The site on this spore coat protein from Bacillota poses a problem of mixed chemistry. Its helical surface sets leucine, valine and phenylalanine among amides and charges of both signs, so a binder has to cover the hydrophobic groups without leaving their polar neighbours short of partners.

The target sequence is: MNNQGLAIHEKAELHEMLVFKTNCLNKSQVAQNMVQDTQLKSLLQQDVQASKQSITTLQGLLNQ

The starting antibody Fv is: VH: QVQLVQSGAEVKKPGASVKVSCKVSGYTVGNLYTHWVRQAPGKGLEWMGGFWSDVNVTIYAQKFQGRVTMTEDTSTDTAYMELSSLRSEDTAVYYCATPDPESGSIFTMDPWGRGTLVTVSS VL: QSALTQPPSASGSPGQSVTISCTGTSSDIGGYSYVSWYQQHPGKAPKLMIYEDSKRPSGVPDRFSGSKSGNTASLTVSGLQAEDEADYYCSSYDFHVPEFVFGTGTKVTVL

The structures are computed, as is every judgement of whether a change strengthens or weakens binding; nothing is measured. Binder residues carry HC or LC for heavy or light chain, and unprefixed residues are the target's. Numbering is sequential along each chain rather than by an antibody scheme. Each design is compared with the parent sequence, the best one so far.

## Design 1: HC 28, 54 and 55

The changes are HC Thr28 to Ser, Asp54 to Trp and Val55 to Trp, and the predicted hold on the target is far looser. In the parent, HC Thr28 only grazes Asn33, but HC Asp54 hydrogen-bonds to Gln29 and forms a salt bridge with Lys52, while HC Val55 rests against Lys52 and Ile55. The variant has no reliable pose. The tryptophans remove a charge and add bulk, and either could be responsible.

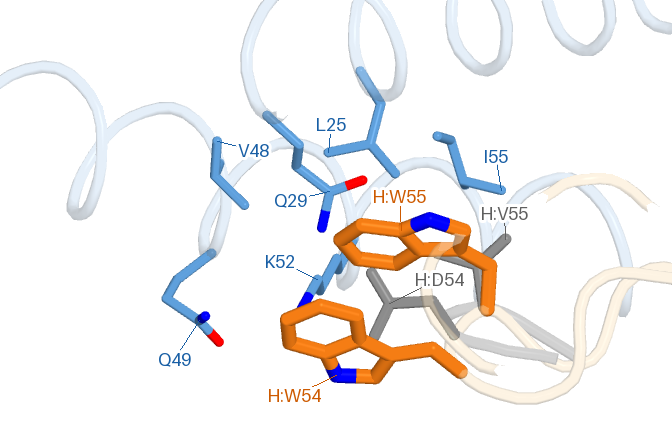
HC Asp54 to Trp and Val55 to Trp on the parent's pose near Gln29, Lys52 and Ile55, with old side chains gray, new ones orange and target residues blue. Only one of the repeated predictions is pictured each time, with dashes for its possible hydrogen bonds; the text counts only contacts that most of the models share.

## Design 2: HC 33 and 56

With HC Tyr33 to Phe and Asn56 to Asp, the variant is a weaker predicted binder. HC Tyr33 lies against Asn26 in the parent, and HC Asn56 just reaches Gln59. The new complex cannot be placed with confidence, so the lost hydroxyl and the added charge both remain suspects.

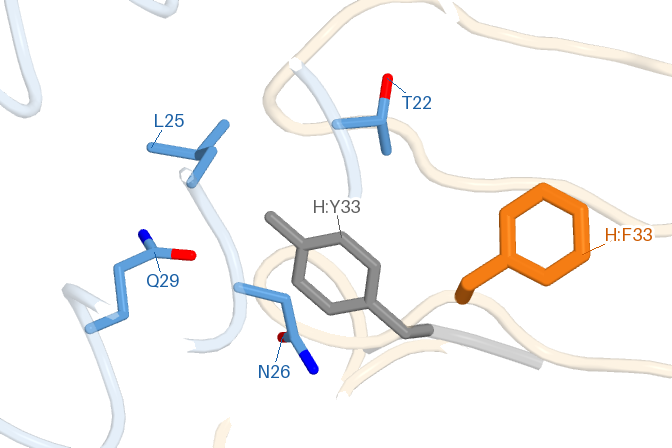
HC Tyr33 to Phe on the parent's pose, with Thr22, Leu25, Asn26 and Gln29.

## Design 3: HC 55

With HC Val55 to Tyr alone, binding is expected to fall sharply. Valine fits against Ile55 and Lys52, whereas the tyrosine variant finds no dependable pose. I infer that this spot suits a compact hydrophobic group and lacks room for a ring, which may also bear on design 1.

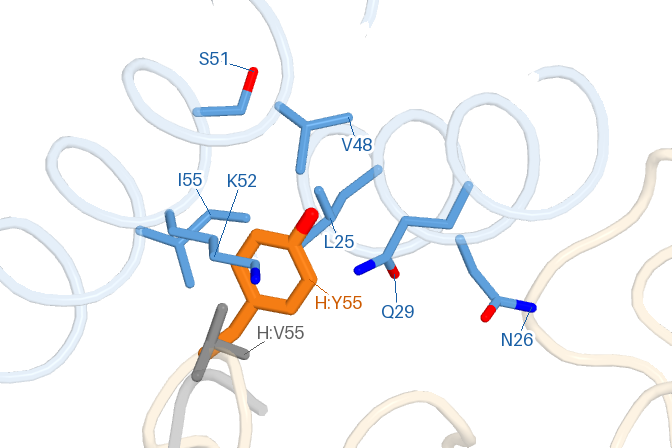
HC Val55 to Tyr on the parent's pose, near Leu25, Lys52 and Ile55.

## Design 4: HC 56 and 106

Changing HC Asn56 to Leu and Ile106 to Phe loosens the predicted hold. The leucine makes no lasting contact. The phenylalanine keeps the backbone hydrogen bond to Asn23 and the packing against Thr22 and Asn23, but trades Asn26 for Val19. Some packing appears elsewhere, yet LC Lys55 comes close to Lys27. That repulsion or the lost Asn26 contact could explain the result.

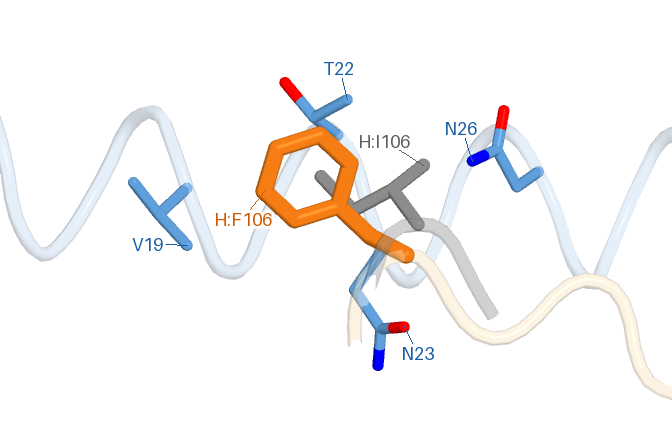
HC Ile106 to Phe, with Val19, Thr22, Asn23 and Asn26.

## Design 5: HC 104

HC Gly104 to Asp makes a much weaker binder by prediction. The glycine, in CDR-H3, hydrogen-bonds to Asn26 through its backbone, and with aspartate the pose becomes uncertain. Glycine allows close approach and backbone angles that other residues find costly, so a side chain here probably disturbs the loop's fit.

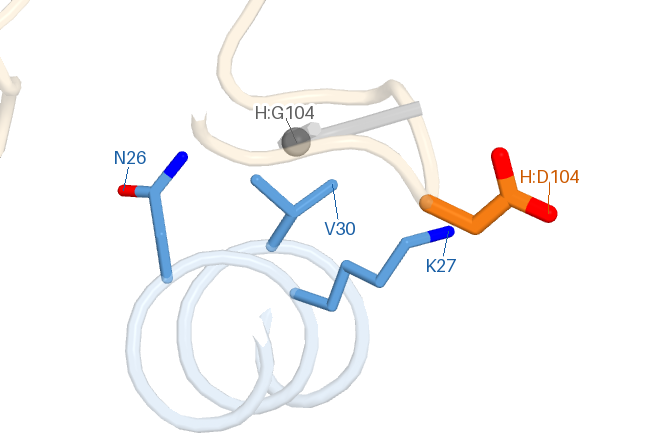
HC Gly104 to Asp on the parent's pose, with Asn26, Lys27 and Val30.

## Design 6: HC 58 and 105

With HC Thr58 to Gly and Ser105 to Gln, binding is expected to drop steeply. HC Thr58 only brushes Gln59, and HC Ser105 skims Asn23, Asn26 and Lys27. Such light contacts do not explain why no trustworthy pose remains; altered loop shape is one possibility.

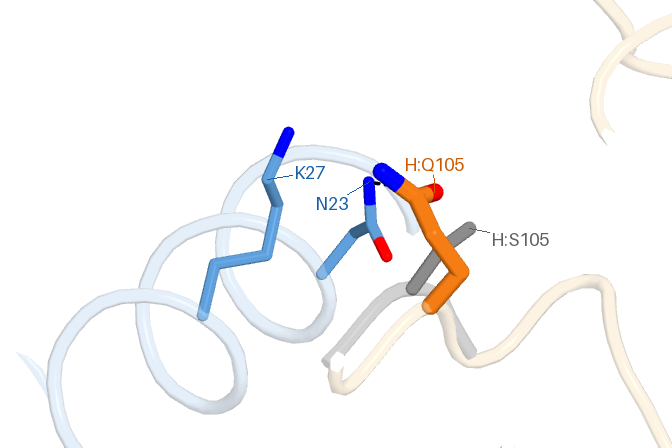
HC Ser105 to Gln, with Asn23 and Lys27.

## Design 7: HC 55, 59 and 104

The changes are HC Val55 to Phe, Ile59 to His and Gly104 to Asn, and the modelled hold is far looser, with no settled pose. HC Ile59 lies against His15 in the parent. Its role cannot be separated out, because the other changes again put a ring at HC 55 and a side chain at HC 104.

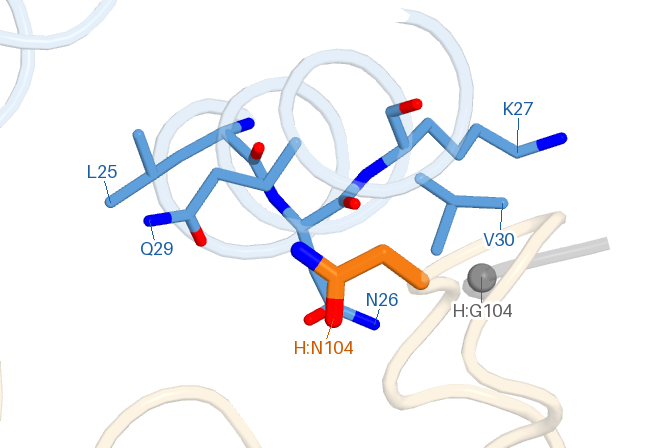
HC Gly104 to Asn on the parent's pose, near Asn26, Lys27 and Val30.

## Design 8: HC 27 and 33, LC 93

Combining HC Tyr27 to Asp, HC Tyr33 to Gly and LC Tyr93 to Ala gives a much weaker predicted binder. HC Tyr27 grazes Asn26, HC Tyr33 lies against it, and LC Tyr93 covers His15 and Val19 while hydrogen-bonding to the histidine. Stripping out so much aromatic surface plausibly accounts for the lack of a credible pose.

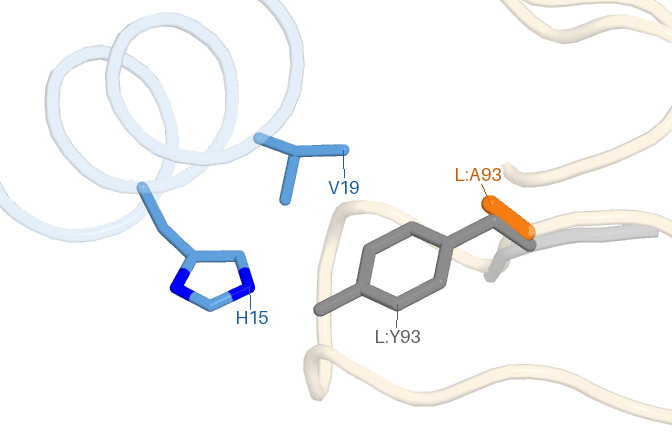
LC Tyr93 to Ala on the parent's pose, with His15 and Val19.

## Design 9: HC 105, LC 93 and 95

With HC Ser105 to Gly, LC Tyr93 to Met and LC Phe95 to Tyr, expected binding decreases greatly, and the pose is unresolved. Methionine cannot reproduce the tyrosine's hydroxyl bond to His15. LC Phe95 sits against Glu16, Val19 and Phe20, where an added hydroxyl may be hard to bury. The glycine could also loosen CDR-H3.

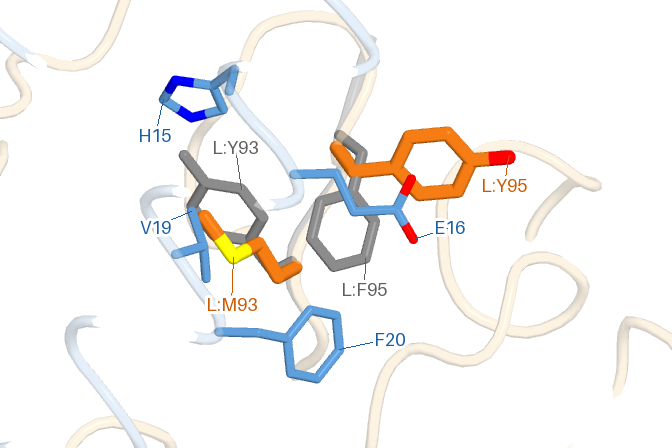
LC Tyr93 to Met and Phe95 to Tyr on the parent's pose, with His15, Glu16, Val19 and Phe20.

## Design 10: HC 103

Changing HC Ser103 to Lys leaves the predicted hold far looser. The serine only just meets Lys27, and the variant cannot be positioned reliably. Charge repulsion is conceivable, but the contacts do not establish it, and the loop may simply prefer a small residue.

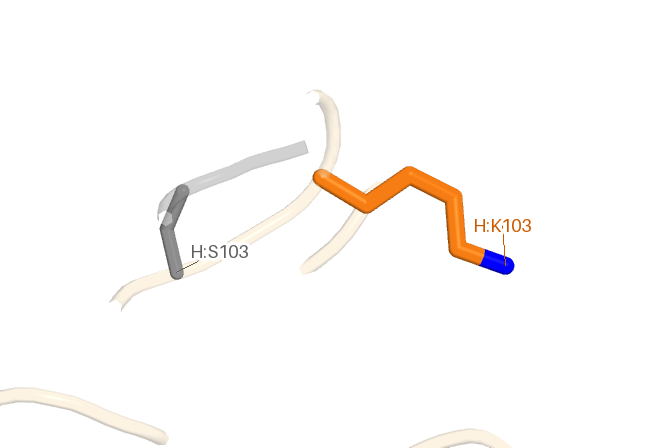
HC Ser103 to Lys on the parent's pose, with no target residue near enough to draw.

## Design 11: LC 31

LC Gly31 to Arg makes a stronger predicted binder. The glycine has no stable contact, whereas arginine reaches Glu16 and forms a salt bridge. Neighbouring LC Tyr32 now hydrogen-bonds to that glutamate and packs against it. HC Phe107 loses Phe20 and LC Phe95 loses Val19, but pairing the acid apparently outweighs both. This design becomes the parent sequence.

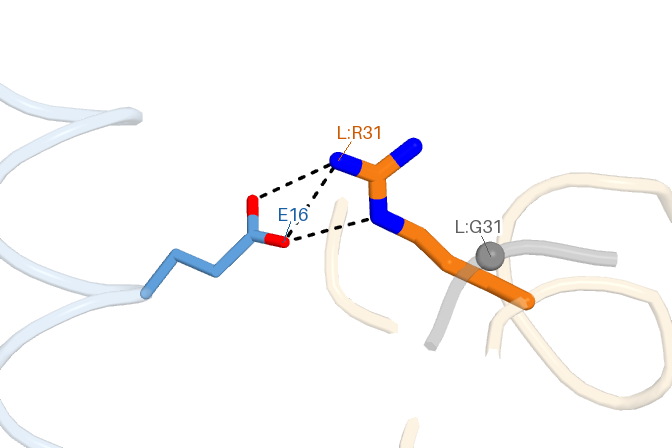
LC Gly31 to Arg, with Glu16.

## Design 12: HC 29 and 104, LC 95

With HC Val29 to Ala, HC Gly104 to Asp and LC Phe95 to Leu, binding is expected to fall far below the parent's. No convincing pose emerges. HC Val29 only brushes Asn33 in this parent, while LC Phe95 covers Glu16 and Phe20. The aspartate, costly alone in design 5, may be explanation enough.

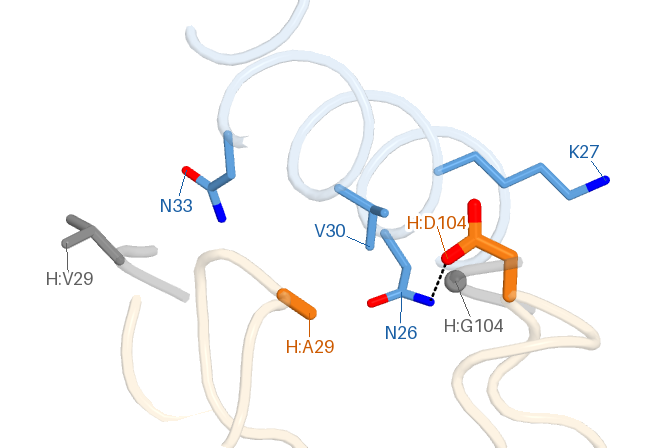
HC Gly104 to Asp and Val29 to Ala, with Asn26, Lys27, Val30 and Asn33.

## Design 13: HC 28 and 101

The changes are HC Thr28 to Ser and Pro101 to Phe, and the predicted hold is tighter. The serine gives up a faint contact with Asn33. The phenylalanine lightly touches Val30, as proline does, and also Met34, both suitable neighbours for a ring.

More happens nearby: HC Tyr27 hydrogen-bonds to Asn33, the HC Ser103 backbone bonds to Lys27, and HC Trp52 meets Gln29. HC Asp54 loses its bond to Gln29, and HC Val57 leaves Gln59. The gain may come from the loops resettling, though neither change is isolated. Both pass into the parent sequence.

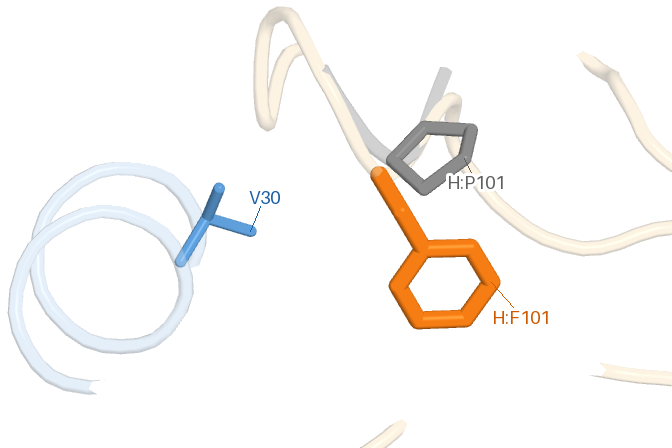
HC Pro101 to Phe, with Val30.

## Design 14: HC 99 and 103

HC Pro99 to Ala with Ser103 to Ile gives a weaker modelled binder. Alanine grazes Asn26 just as proline does. Isoleucine loses the backbone hydrogen bond to Lys27, and a new bond from HC Ser105 to Asn23 evidently does not compensate. A preference for a small residue at HC 103 would fit both this and the lysine result, although the proline may matter too.

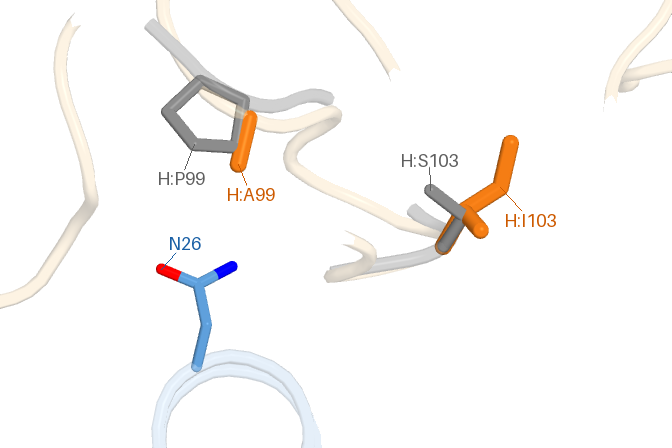
HC Ser103 to Ile and Pro99 to Ala, with Asn26.

## Design 15: HC 103 and 104, LC 52

With HC Ser103 to Glu, HC Gly104 to Ser and LC Glu52 to Gln, expected binding drops sharply. The pose shifts, and the backbone bonds from HC 103 to Lys27 and HC 104 to Asn26 disappear, as does the LC 52 salt bridge with Lys27. The new glutamate finds no steady partner. CDR-H2 gains contacts around Lys52, Thr56 and Gln59, but HC Tyr27 releases Asn33, and HC Trp52 leaves Asn26 and Gln29. Even serine may be too much at HC 104.

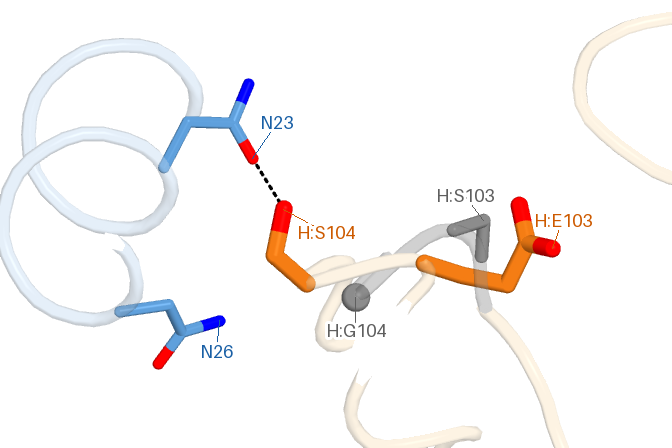
HC Gly104 to Ser and Ser103 to Glu, with the parent laid onto the new pose beside Asn23 and Asn26.

## Design 16: HC 31 and 52, LC 98

Changing HC Asn31 to Gln, HC Trp52 to Leu and LC Pro98 to Lys tightens the predicted hold. The longer glutamine keeps the packing and backbone bond to Gln29, and switches a hydrogen bond from Lys52 to Asn33. Leucine keeps only Leu25 from the tryptophan's contacts with Thr22, Leu25, Asn26 and Gln29. Lysine lies against His15, as proline does.

HC Tyr27 now packs against Val30 and hydrogen-bonds to the backbone of Gln29 and Val30. This closer CDR-H1 fit may outweigh the loss of HC Ile59's contact with His15 and LC Glu52's salt bridge with Lys27. No single change can be credited, and all three join the parent sequence.

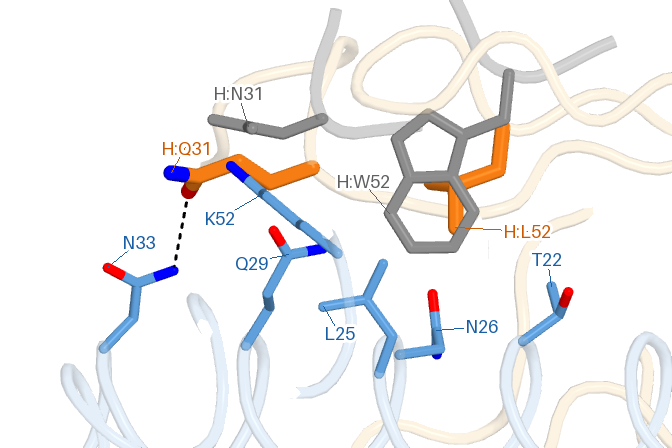
HC Asn31 to Gln and Trp52 to Leu, near Leu25, Gln29, Asn33 and Lys52.

## Design 17: HC 31 and 52

With HC Gln31 back to Asn and Leu52 to Tyr, the variant is predicted to bind more weakly. The shorter amide still engages Gln29 but loses its backbone bond there and its reach to Asn33. Tyrosine adds packing against Thr22 and a hydrogen bond to Gln29. HC Asp54 also bonds to Gln29, and LC Glu52 regains Lys27. However, LC Tyr32 lets go of Glu16 and LC Tyr34 leaves Phe20, which suggests that gains in the middle of the site come at the expense of its ends.

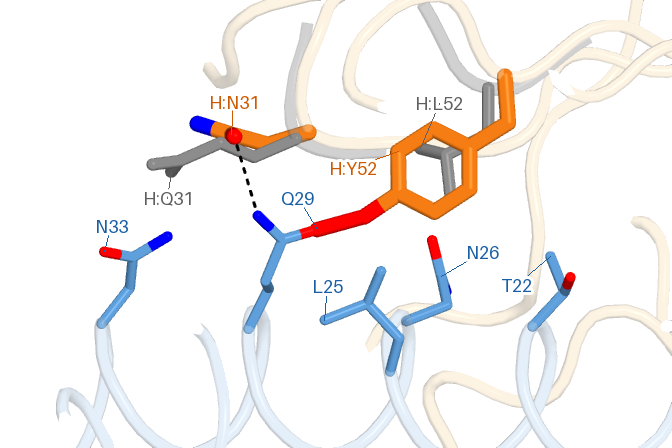
HC Leu52 to Tyr and Gln31 to Asn, near Thr22, Leu25, Gln29 and Asn33.

## Design 18: HC 104 and 106, LC 95

With HC Gly104 to Phe, HC Ile106 to Ser and LC Phe95 to Leu, binding is expected to decrease greatly, and no firm pose results. A ring replaces the glycine at Asn26, serine offers less surface than isoleucine to Thr22, Asn23 and Asn26, and leucine removes the ring covering Glu16, Val19 and Phe20. Any of these could contribute.

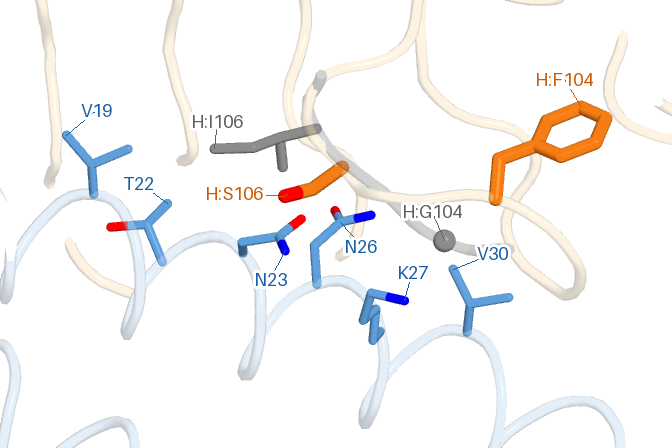
HC Ile106 to Ser and Gly104 to Phe on the parent's pose, near Thr22, Asn23, Asn26 and Lys27.

## What the predictions favor

The best overall is design 16, which has a confidently modelled interface and is predicted to bind far better than the start. It carries HC Thr28 to Ser, Asn31 to Gln, Trp52 to Leu and Pro101 to Phe, with LC Gly31 to Arg and Pro98 to Lys.

Its sequence is: VH: QVQLVQSGAEVKKPGASVKVSCKVSGYSVGQLYTHWVRQAPGKGLEWMGGFLSDVNVTIYAQKFQGRVTMTEDTSTDTAYMELSSLRSEDTAVYYCATPDFESGSIFTMDPWGRGTLVTVSS VL: QSALTQPPSASGSPGQSVTISCTGTSSDIGRYSYVSWYQQHPGKAPKLMIYEDSKRPSGVPDRFSGSKSGNTASLTVSGLQAEDEADYYCSSYDFHVKEFVFGTGTKVTVL

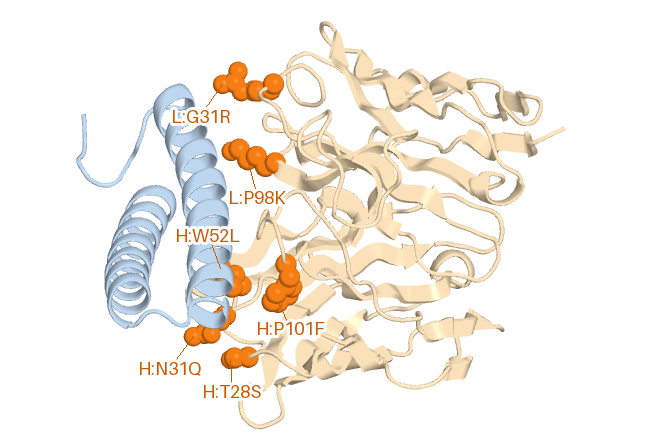
The final complex, with the target pale blue, the binder pale orange and side chains that differ from the start as orange spheres.

At one end of the site, the predictions favor arginine at LC 31 to pair with Glu16, the only gain traced to a single change. Around it, aromatics at LC 32, 34, 93 and 95 and HC 107 cover Val19 and Phe20, with tyrosines hydrogen-bonding to His15 and Glu16.

In the middle, they favor a close-fitting CDR-H3, with serine at HC 103, glycine at HC 104 and isoleucine at HC 106 offering backbone bonds to Lys27, Asn26 and Asn23. HC Tyr33 supports this region at Thr22 and Asn26.

At the far end, HC Tyr27 and Gln31 supply hydrogen bonds around Gln29 and Asn33, and HC Phe101 covers Val30. Compact aliphatic residues at HC 52 and 55 meet Leu25, with HC Val55 also against Ile55, and HC Asp54 pairs with Lys52.

The predictions argue against a ring at HC 55, any side chain at HC 104 and a larger residue at HC 103. Less certainly, since those changes never come alone, they discourage replacing HC Tyr33, HC Ile106, LC Tyr93 or LC Phe95.